Scientist: The target is a T9SS type A sorting domain-containing protein from the Bacteroidota/Chlorobiota group, possibly just one domain of it.

Its sequence: MGEIPENYSIQQNYPNPFNPSTKFTFSLPEENKVVINVFNAMGELVKEIDKGILSHGYFEQDFEMGTESSGMYFCQVLCTNTISGRTKSLTIKMVLMK

The starting antibody Fv, numbered sequentially along each chain: VH: EVKLVESGGGLVKPGGSLKLSCAASGFDLEDWSMSWVRQTADKRLEWVASIIPFDFVRYSGSVKGRFTISRDIARNILYLQMSSLRSEDTAMYYCARSITLPMRFDYWGQGTLVTVSA VL: DVVVTQTPLSLPVSLGDQASISCRSSQSLLNRLGYNLLEWYLQKPGQSPKLLIYKASNRFSGVPDRFSGSGSGTDFTLKISRVEAEDLGVYYCFQSLHLPYTFGGGTKLEIK

Predicted complex (target, then binder):
Amino acid sequence: MGEIPENYSIQQNYPNPFNPSTKFTFSLPEENKVVINVFNAMGELVKEIDKGILSHGYFEQDFEMGTESSGMYFCQVLCTNTISGRTKSLTIKMVLMK
Amino acid sequence: EVKLVESGGGLVKPGGSLKLSCAASGFDLEDWSMSWVRQTADKRLEWVASIIPFDFVRYSGSVKGRFTISRDIARNILYLQMSSLRSEDTAMYYCARSITLPMRFDYWGQGTLVTVSA
Amino acid sequence: DVVVTQTPLSLPVSLGDQASISCRSSQSLLNRLGYNLLEWYLQKPGQSPKLLIYKASNRFSGVPDRFSGSGSGTDFTLKISRVEAEDLGVYYCFQSLHLPYTFGGGTKLEIK
């Protein structure tokens, strides 16, 4: 909580494969506006989570995908630095196995 | 600062090959969707190909089987290998970055001209 | 393929006029989450295209508020409330819901 991460990072979700719930962590070295997008293997956006503005730190994101089909999914944490306006994209691959 | 610089265009005969490069700076190519978009002399734009994180690729029907999109993450370079070139492939080829998986092109390069002529 | 049709093809204006450009898609651009996956780009003479509007109505960073996008499903409109010299060029709409992704044919905004 009090530590300031040196870098933007994302950790692989756990459990993976998952059914139907999983979680992952990511880190922000500075204040960012954060949106989390989840895409299926066909490239369709199946979930969007607007986190608003987050300070520096380590964050945990849970999700549940019981309404979705088994398969591969991409999770993207899109970060827009509130000071510089620069954007960073952090991506992991997740496997839903019902 | 985000910057995209295309190169490798030129004059080529039908049936020939070219490899286009797009040097990216200001962001890690690995973390973004990248695309090639071309513009013909009549100013029409056509999406050509995209590569998304984890090297998943997509092609327009007009180039599928003939073009290969790829990237070198260590050098931060996007490529388009073009083969079996036709006169209708003549265009300015742009490299573009996508903010999200839906192809929303927030940065474009200056383009590189490919001319396919006998 | 989804056809995206722009009208008019050429739009002559005087500086300070309001301009309105239409984009019509042969299929709905509304995705499963309720977003319209339609973008607007401007290509100024001698330049690469630049993003103006995404998700039909959201202005991209740095785009002046005289630009506004509206519409849903198959019918979309870009409006410029007071045209300035820097707004001249060719406007394109783009759909990214249906493969292959397709651009409209363009609308040239030019001085009368």

All structures and binding effects here are computed, not measured.

What do heavy Thr100Val and light Tyr35Lys do?

Colleague: Together they are predicted to be neutral, so the starting design remains the baseline. In CDR-H3, valine settles against target Phe39 and Gln76, which threonine only grazed. In CDR-L1, lysine forms a salt bridge with target Glu48, replacing tyrosine's hydrogen bond there but giving up its contact with target Leu45. These changes may cancel.

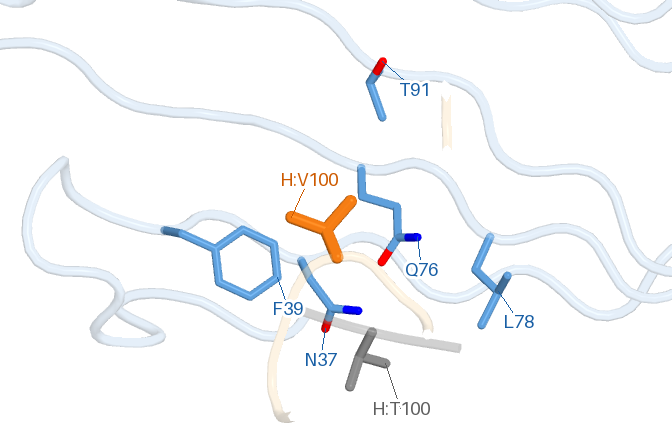
Heavy Thr100Val, with the old side chain gray, the new one orange, and target residues including Phe39 and Gln76 blue. Only one of the repeated predictions is pictured each time, with dashes for its possible hydrogen bonds; the text follows the consensus of the predictions, so the two can differ.

Scientist: And heavy Phe54Gln with light Tyr35Gly?

Colleague: That mutant is expected to be a weaker binder. Heavy Phe54, in CDR-H2, lies against target Phe74, Thr91, Ile92 and Lys93. Glutamine hydrogen-bonds to the Thr91 backbone but leaves Phe74 and Ile92, while glycine loses tyrosine's contacts. Removing either ring could be responsible.

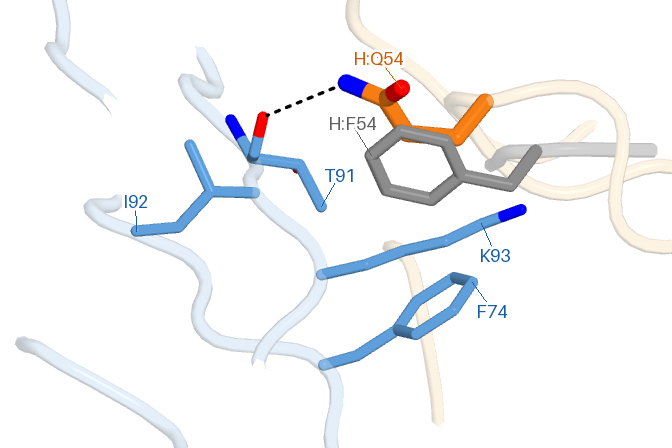
Heavy Phe54Gln with target Phe74, Thr91, Ile92 and Lys93.

Scientist: What about heavy Leu101Gly and light Asn31Leu?

Colleague: They are predicted to impair binding. Heavy Leu101 covers target Phe39 and Gly43, which glycine can hardly reach. The new light-chain leucine meets target Glu44, but heavy Arg58 and light Tyr35 lose hydrogen bonds. Uncovering the hydrophobic Phe39 is one plausible cost.

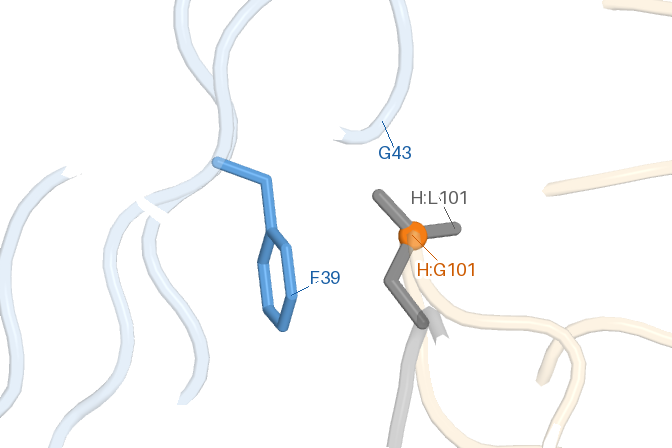
Heavy Leu101Gly with target Phe39 and Gly43.

Scientist: Suppose the heavy chain takes Leu29Ile and Phe54Glu.

Colleague: The result is a predicted loss. Neither residue at heavy 29 makes a lasting target contact. Glutamate retains only target Phe74 of phenylalanine's partners, and heavy Arg97 loses its hydrogen bond to target Thr87. A carboxylate probably suits this largely nonpolar patch poorly, despite target Lys93 nearby.

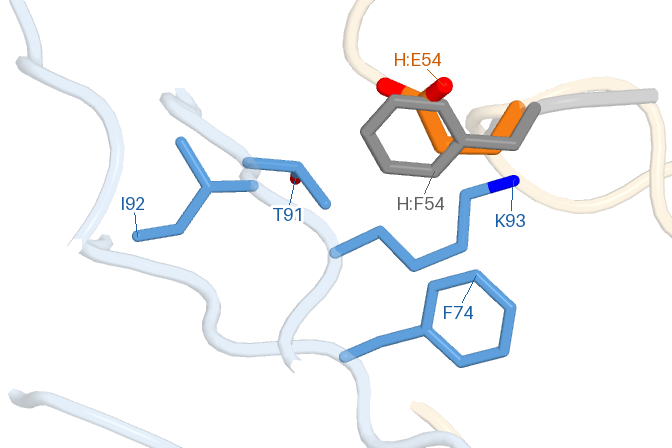
Heavy Phe54Glu with target Phe74, Thr91, Ile92 and Lys93.

Scientist: How does heavy Phe54His fare with light Leu33Val?

Colleague: The pair is predicted to be deleterious. Histidine hydrogen-bonds to the target's Thr91 backbone and keeps Ile92, but loses Phe74 and Lys93. Light Leu33 spans target Leu45, Val46 and Lys47, whereas valine reaches only Leu45. Both replacements are smaller, and may cover too little surface.

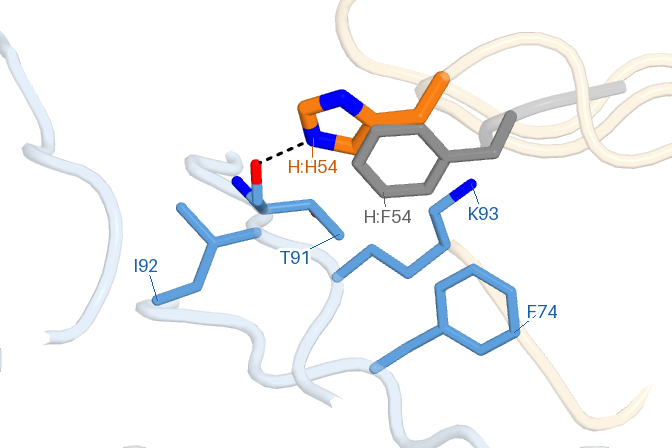
Heavy Phe54His with target Phe74, Thr91, Ile92 and Lys93.

Scientist: Take heavy Thr100Leu with light Leu33Gln.

Colleague: This is expected to be a weaker binder. The heavy-chain leucine rests on target Asn37, while neighboring heavy Pro102 comes off target Phe39. Glutamine hydrogen-bonds to the target's Val46 backbone but abandons Leu45 and Lys47. New polar contacts, including some elsewhere, apparently fail to repay the lost packing.

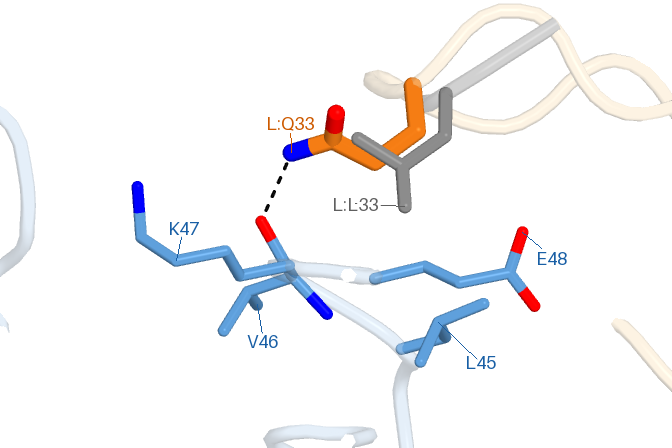
Light Leu33Gln with target Leu45, Val46, Lys47 and Glu48.

Scientist: What if heavy Thr100Val is paired with light Arg32Trp?

Colleague: That is predicted to be severely damaging, and no reliable bound arrangement emerges, so the new contacts are unknown. Light Arg32 forms salt bridges with target Glu44 and Glu68, which tryptophan cannot do. Since the valine appeared in a neutral mutant, losing arginine is the likelier cause.

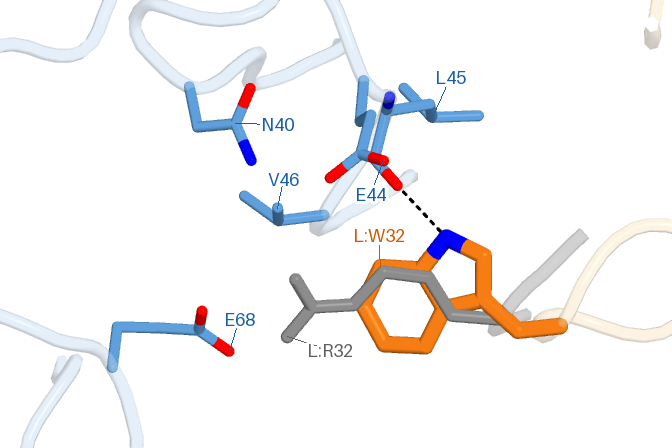
Light Arg32Trp with target residues including Glu44, Val46 and Glu68.

Scientist: And heavy Phe56Tyr with light Leu33His?

Colleague: They are predicted to improve binding, and this mutant becomes the baseline. In CDR-H2, tyrosine preserves phenylalanine's contacts with target Met72 and Phe74 and adds a hydrogen bond to target Lys93. Histidine keeps target Val46 and trades Leu45 and Lys47 for Glu68. Light Asn31 and Tyr35 also gain hydrogen bonds to the target backbone, though Tyr35 gives up its previous one. Adding polar groups while keeping bulk may help, but neither substitution can be credited alone.

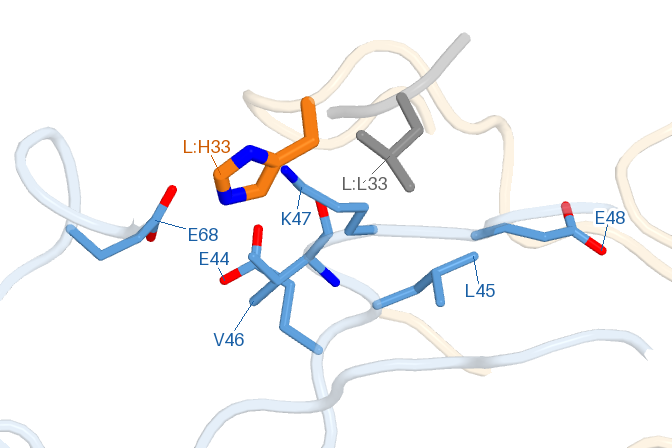
Light Leu33His with the target's Glu44 to Glu48 stretch and Glu68.

Scientist: From there, what do heavy Phe54Tyr and light Tyr35Gln do?

Colleague: They bring a large predicted loss, and the complex cannot be modelled with confidence. The extra hydroxyl might crowd phenylalanine's site beside target Phe74 and Ile92, or glutamine might poorly replace the ring lying along target Leu45, Lys47 and Glu48. Both ideas are speculative.

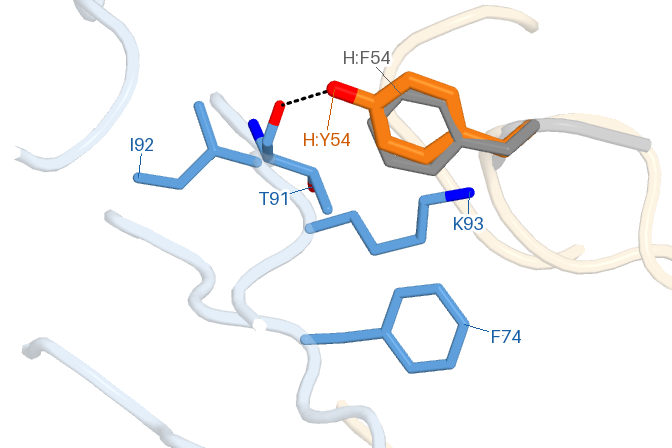
Heavy Phe54Tyr with target Phe74, Thr91, Ile92 and Lys93.

Scientist: How about heavy Pro102Lys and light Lys55Arg?

Colleague: Those are predicted to impair binding greatly. Proline has no persistent target contact in this baseline, and lysine reaches target Phe39. In CDR-L2, arginine preserves the salt bridge to target Glu48. Small packing losses elsewhere hardly explain the drop, but proline may be holding CDR-H3 in shape.

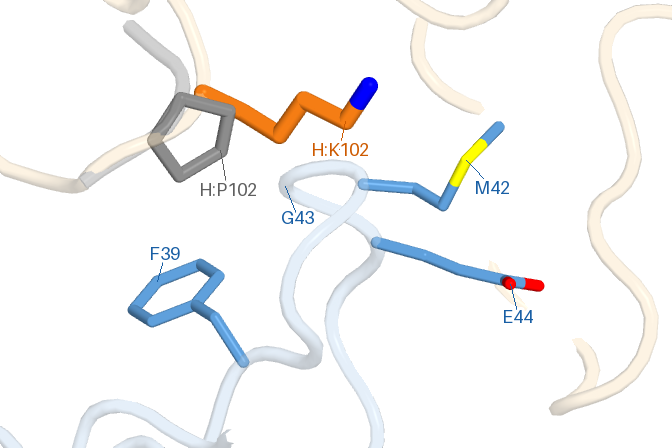
Heavy Pro102Lys with target Phe39, Met42, Gly43 and Glu44.

Scientist: Consider Asp28Ser and Tyr56Leu, both heavy.

Colleague: The combination is predicted to be deleterious. Aspartate only brushes target Lys88 here, so serine has little contact to lose. Leucine keeps target Phe74 but loses Met72 and the hydrogen bond to Lys93, suggesting that tyrosine's reach matters.

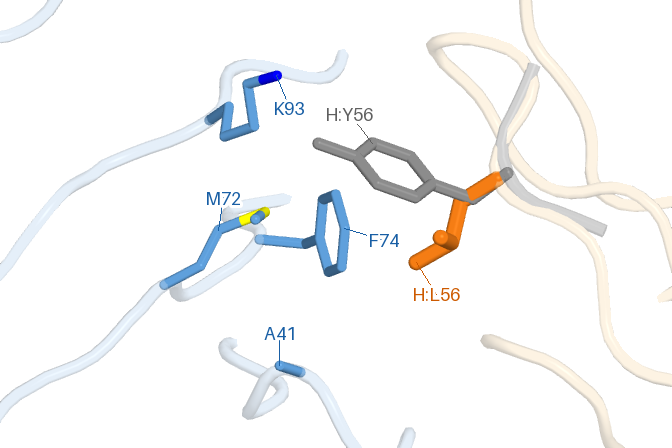
Heavy Tyr56Leu with target Ala41, Met72, Phe74 and Lys93.

Scientist: What happens with heavy Arg58Tyr and Leu101Met?

Colleague: That mutant is expected to be a stronger binder and becomes the baseline, carrying all four substitutions. Like arginine, tyrosine hydrogen-bonds to the target's Ala41 backbone and lies against Met42, though the bond to Met42's backbone goes. Methionine touches target Phe39 and Phe74, as leucine did by this stage. Light Asn31 and Leu97 gain contacts with target Glu44. The local contacts don't explain much, though a ring beside methionine or a more flexible side chain between the phenylalanines could fit better.

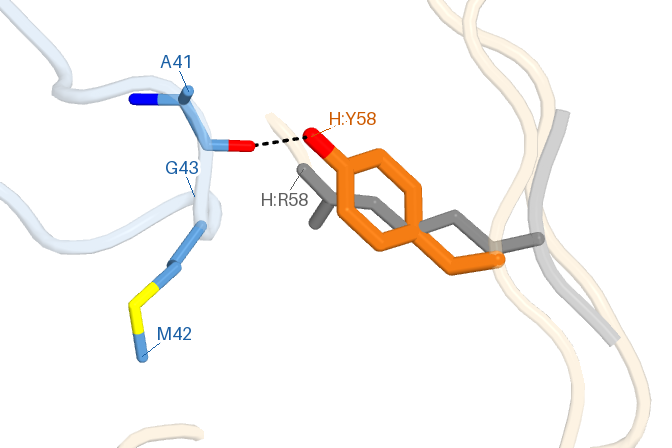
Heavy Arg58Tyr with target Ala41, Met42 and Gly43.

Scientist: And heavy Trp32His with heavy Met103Phe?

Colleague: They are predicted to be damaging. In CDR-H1, tryptophan spreads across target Leu78, Thr87, Lys88 and Ser89, but histidine holds only Ser89. The new phenylalanine meets target Phe39 more fully than methionine did, which seemingly cannot offset losing the broad indole ring.

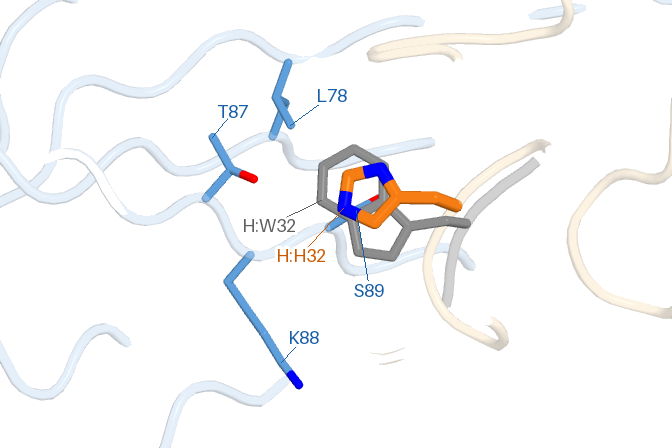
Heavy Trp32His with target Leu78, Thr87, Lys88 and Ser89.

Scientist: What about heavy Tyr56Arg and light Tyr101Phe?

Colleague: Expect a much weaker binder. Arginine keeps target Phe74 and hydrogen-bonds to the Ala41 backbone, but leaves Met72 and Lys93, whose positive charge may repel it. In CDR-L3, phenylalanine loses tyrosine's faint contact with target Met42 and Gly43. The heavy-chain change looks likelier to matter, but isn't isolated.

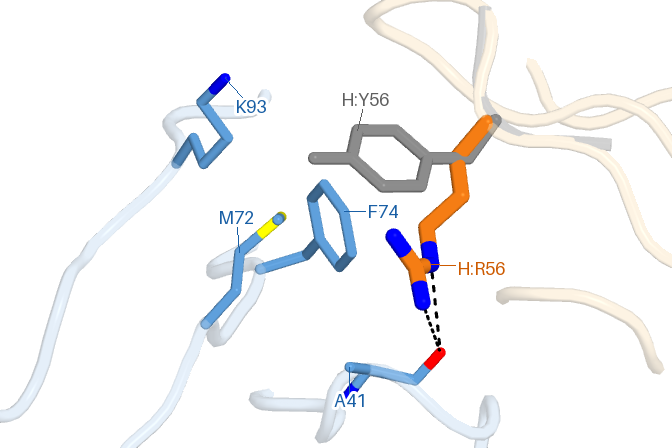
Heavy Tyr56Arg with target Ala41, Met72, Phe74 and Lys93.

Scientist: Suppose heavy Trp32Thr accompanies heavy Phe54Gln.

Colleague: The predicted loss is large. Threonine keeps none of tryptophan's contacts, and glutamine this time touches only target Phe74. Two broad aromatic contacts disappear together, probably leaving the target's strands poorly covered.

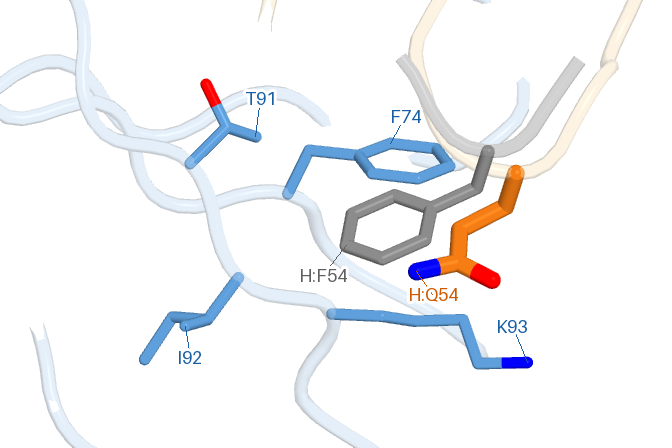
Heavy Phe54Gln with target Phe74, Thr91, Ile92 and Lys93.

Scientist: How do heavy Met101Leu and Arg104His compare with the baseline?

Colleague: They are predicted to impair binding. Restoring leucine preserves the contacts with target Phe39 and Phe74. Heavy Arg104, however, forms a salt bridge with target Glu48 in this baseline, and the shorter, mostly uncharged histidine makes no stable contact. That is the more visible cost, though the reversion may contribute.

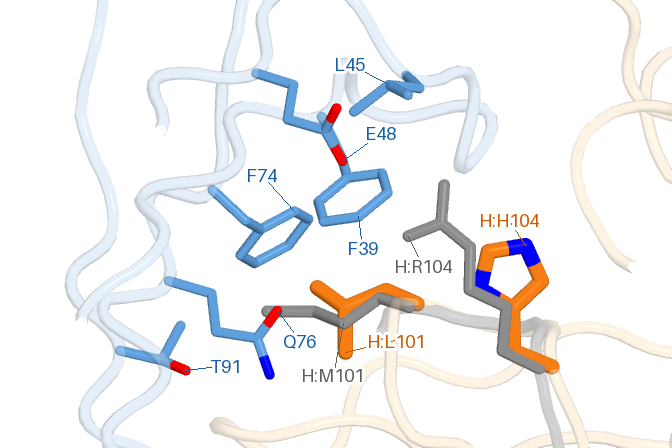
Heavy Met101Leu and Arg104His with target residues including Phe39, Glu48 and Phe74.

Scientist: And heavy Trp32Asn with heavy Arg104Tyr?

Colleague: That pair is predicted to be strongly deleterious. Of tryptophan's partners, asparagine merely skims target Ser89, and tyrosine offers nothing in place of the salt bridge to target Glu48. This fits the earlier hints that heavy 32 needs a large ring and heavy 104 a positive charge.

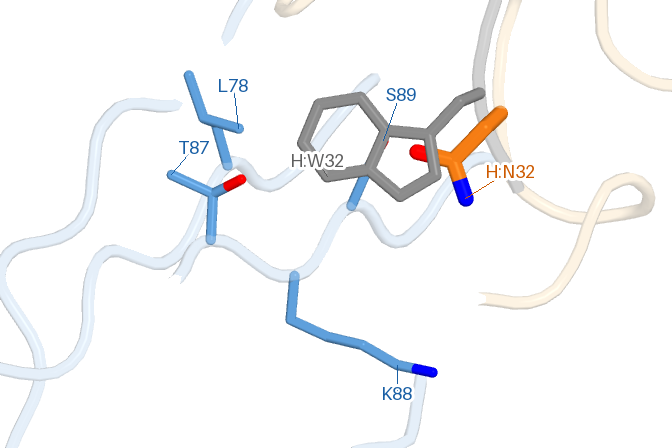
Heavy Trp32Asn with target Leu78, Thr87, Lys88 and Ser89.

Scientist: What do heavy Ile99His and light Lys55His do?

Colleague: They are predicted to be very damaging. In CDR-H3, histidine keeps isoleucine's contact with target Leu78 and its backbone hydrogen bond to target Gln76, though it is more polar. The light-chain histidine only grazes target Glu48, and losing lysine's salt bridge there is a plausible cause.

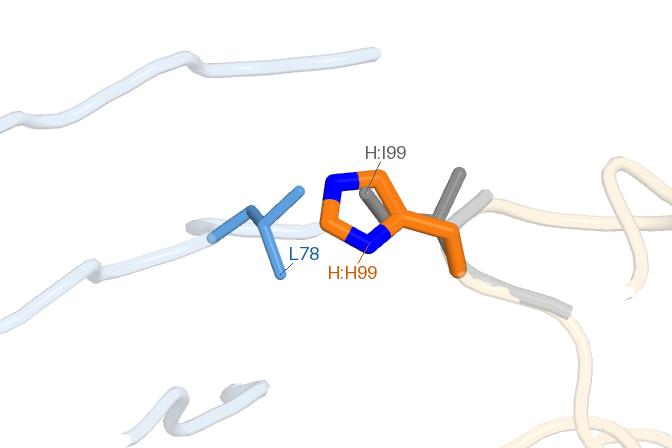
Heavy Ile99His with target Leu78.

Scientist: Which design comes out best overall?

Colleague: The one with heavy Phe56Tyr, Arg58Tyr and Leu101Met plus light Leu33His. It is expected to be a much stronger binder than the starting design, and its interface is modelled with confidence.

Its sequence: VH: EVKLVESGGGLVKPGGSLKLSCAASGFDLEDWSMSWVRQTADKRLEWVASIIPFDYVYYSGSVKGRFTISRDIARNILYLQMSSLRSEDTAMYYCARSITMPMRFDYWGQGTLVTVSA VL: DVVVTQTPLSLPVSLGDQASISCRSSQSLLNRHGYNLLEWYLQKPGQSPKLLIYKASNRFSGVPDRFSGSGSGTDFTLKISRVEAEDLGVYYCFQSLHLPYTFGGGTKLEIK

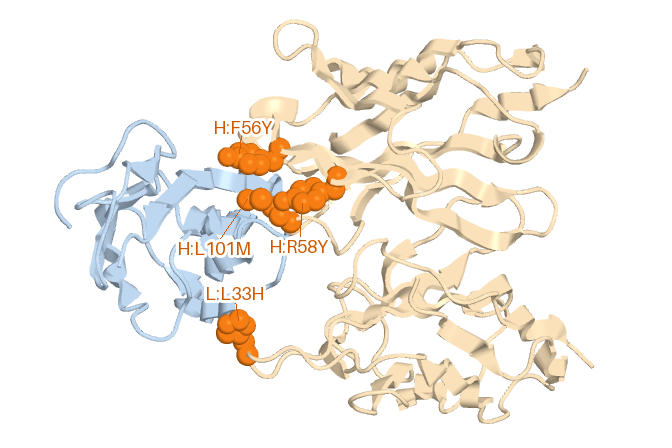
The final complex, with the target pale blue, the binder pale orange, and side chains that differ from the start as orange spheres.

Scientist: So what does this target want from a binder?

Colleague: With the caution that substitutions always came in pairs, the predictions favor large aromatic and hydrophobic side chains over the target's strands. Heavy Trp32 covers target Leu78 and Thr87 to Ser89, heavy Phe54 and Tyr56 share target Phe74 and Lys93, and heavy Met101 meets target Phe39 and Phe74. Heavy Tyr58 adds a ring and a hydrogen bond at the target's Ala41 and Met42 loop.

The target's acidic residues appear to want positive or hydrogen-bonding partners: light Arg32 and His33 at Glu68, light Asn31 at Glu44, and light Lys55 and heavy Arg104 at Glu48, with light Tyr35 lying alongside.

The predictions argue against shrinking the aromatic side chains, removing those positive charges, or trading broad packing for a lone hydrogen bond. Even similar replacements call for care, since every mutant that changes heavy Phe54 is predicted to bind less well.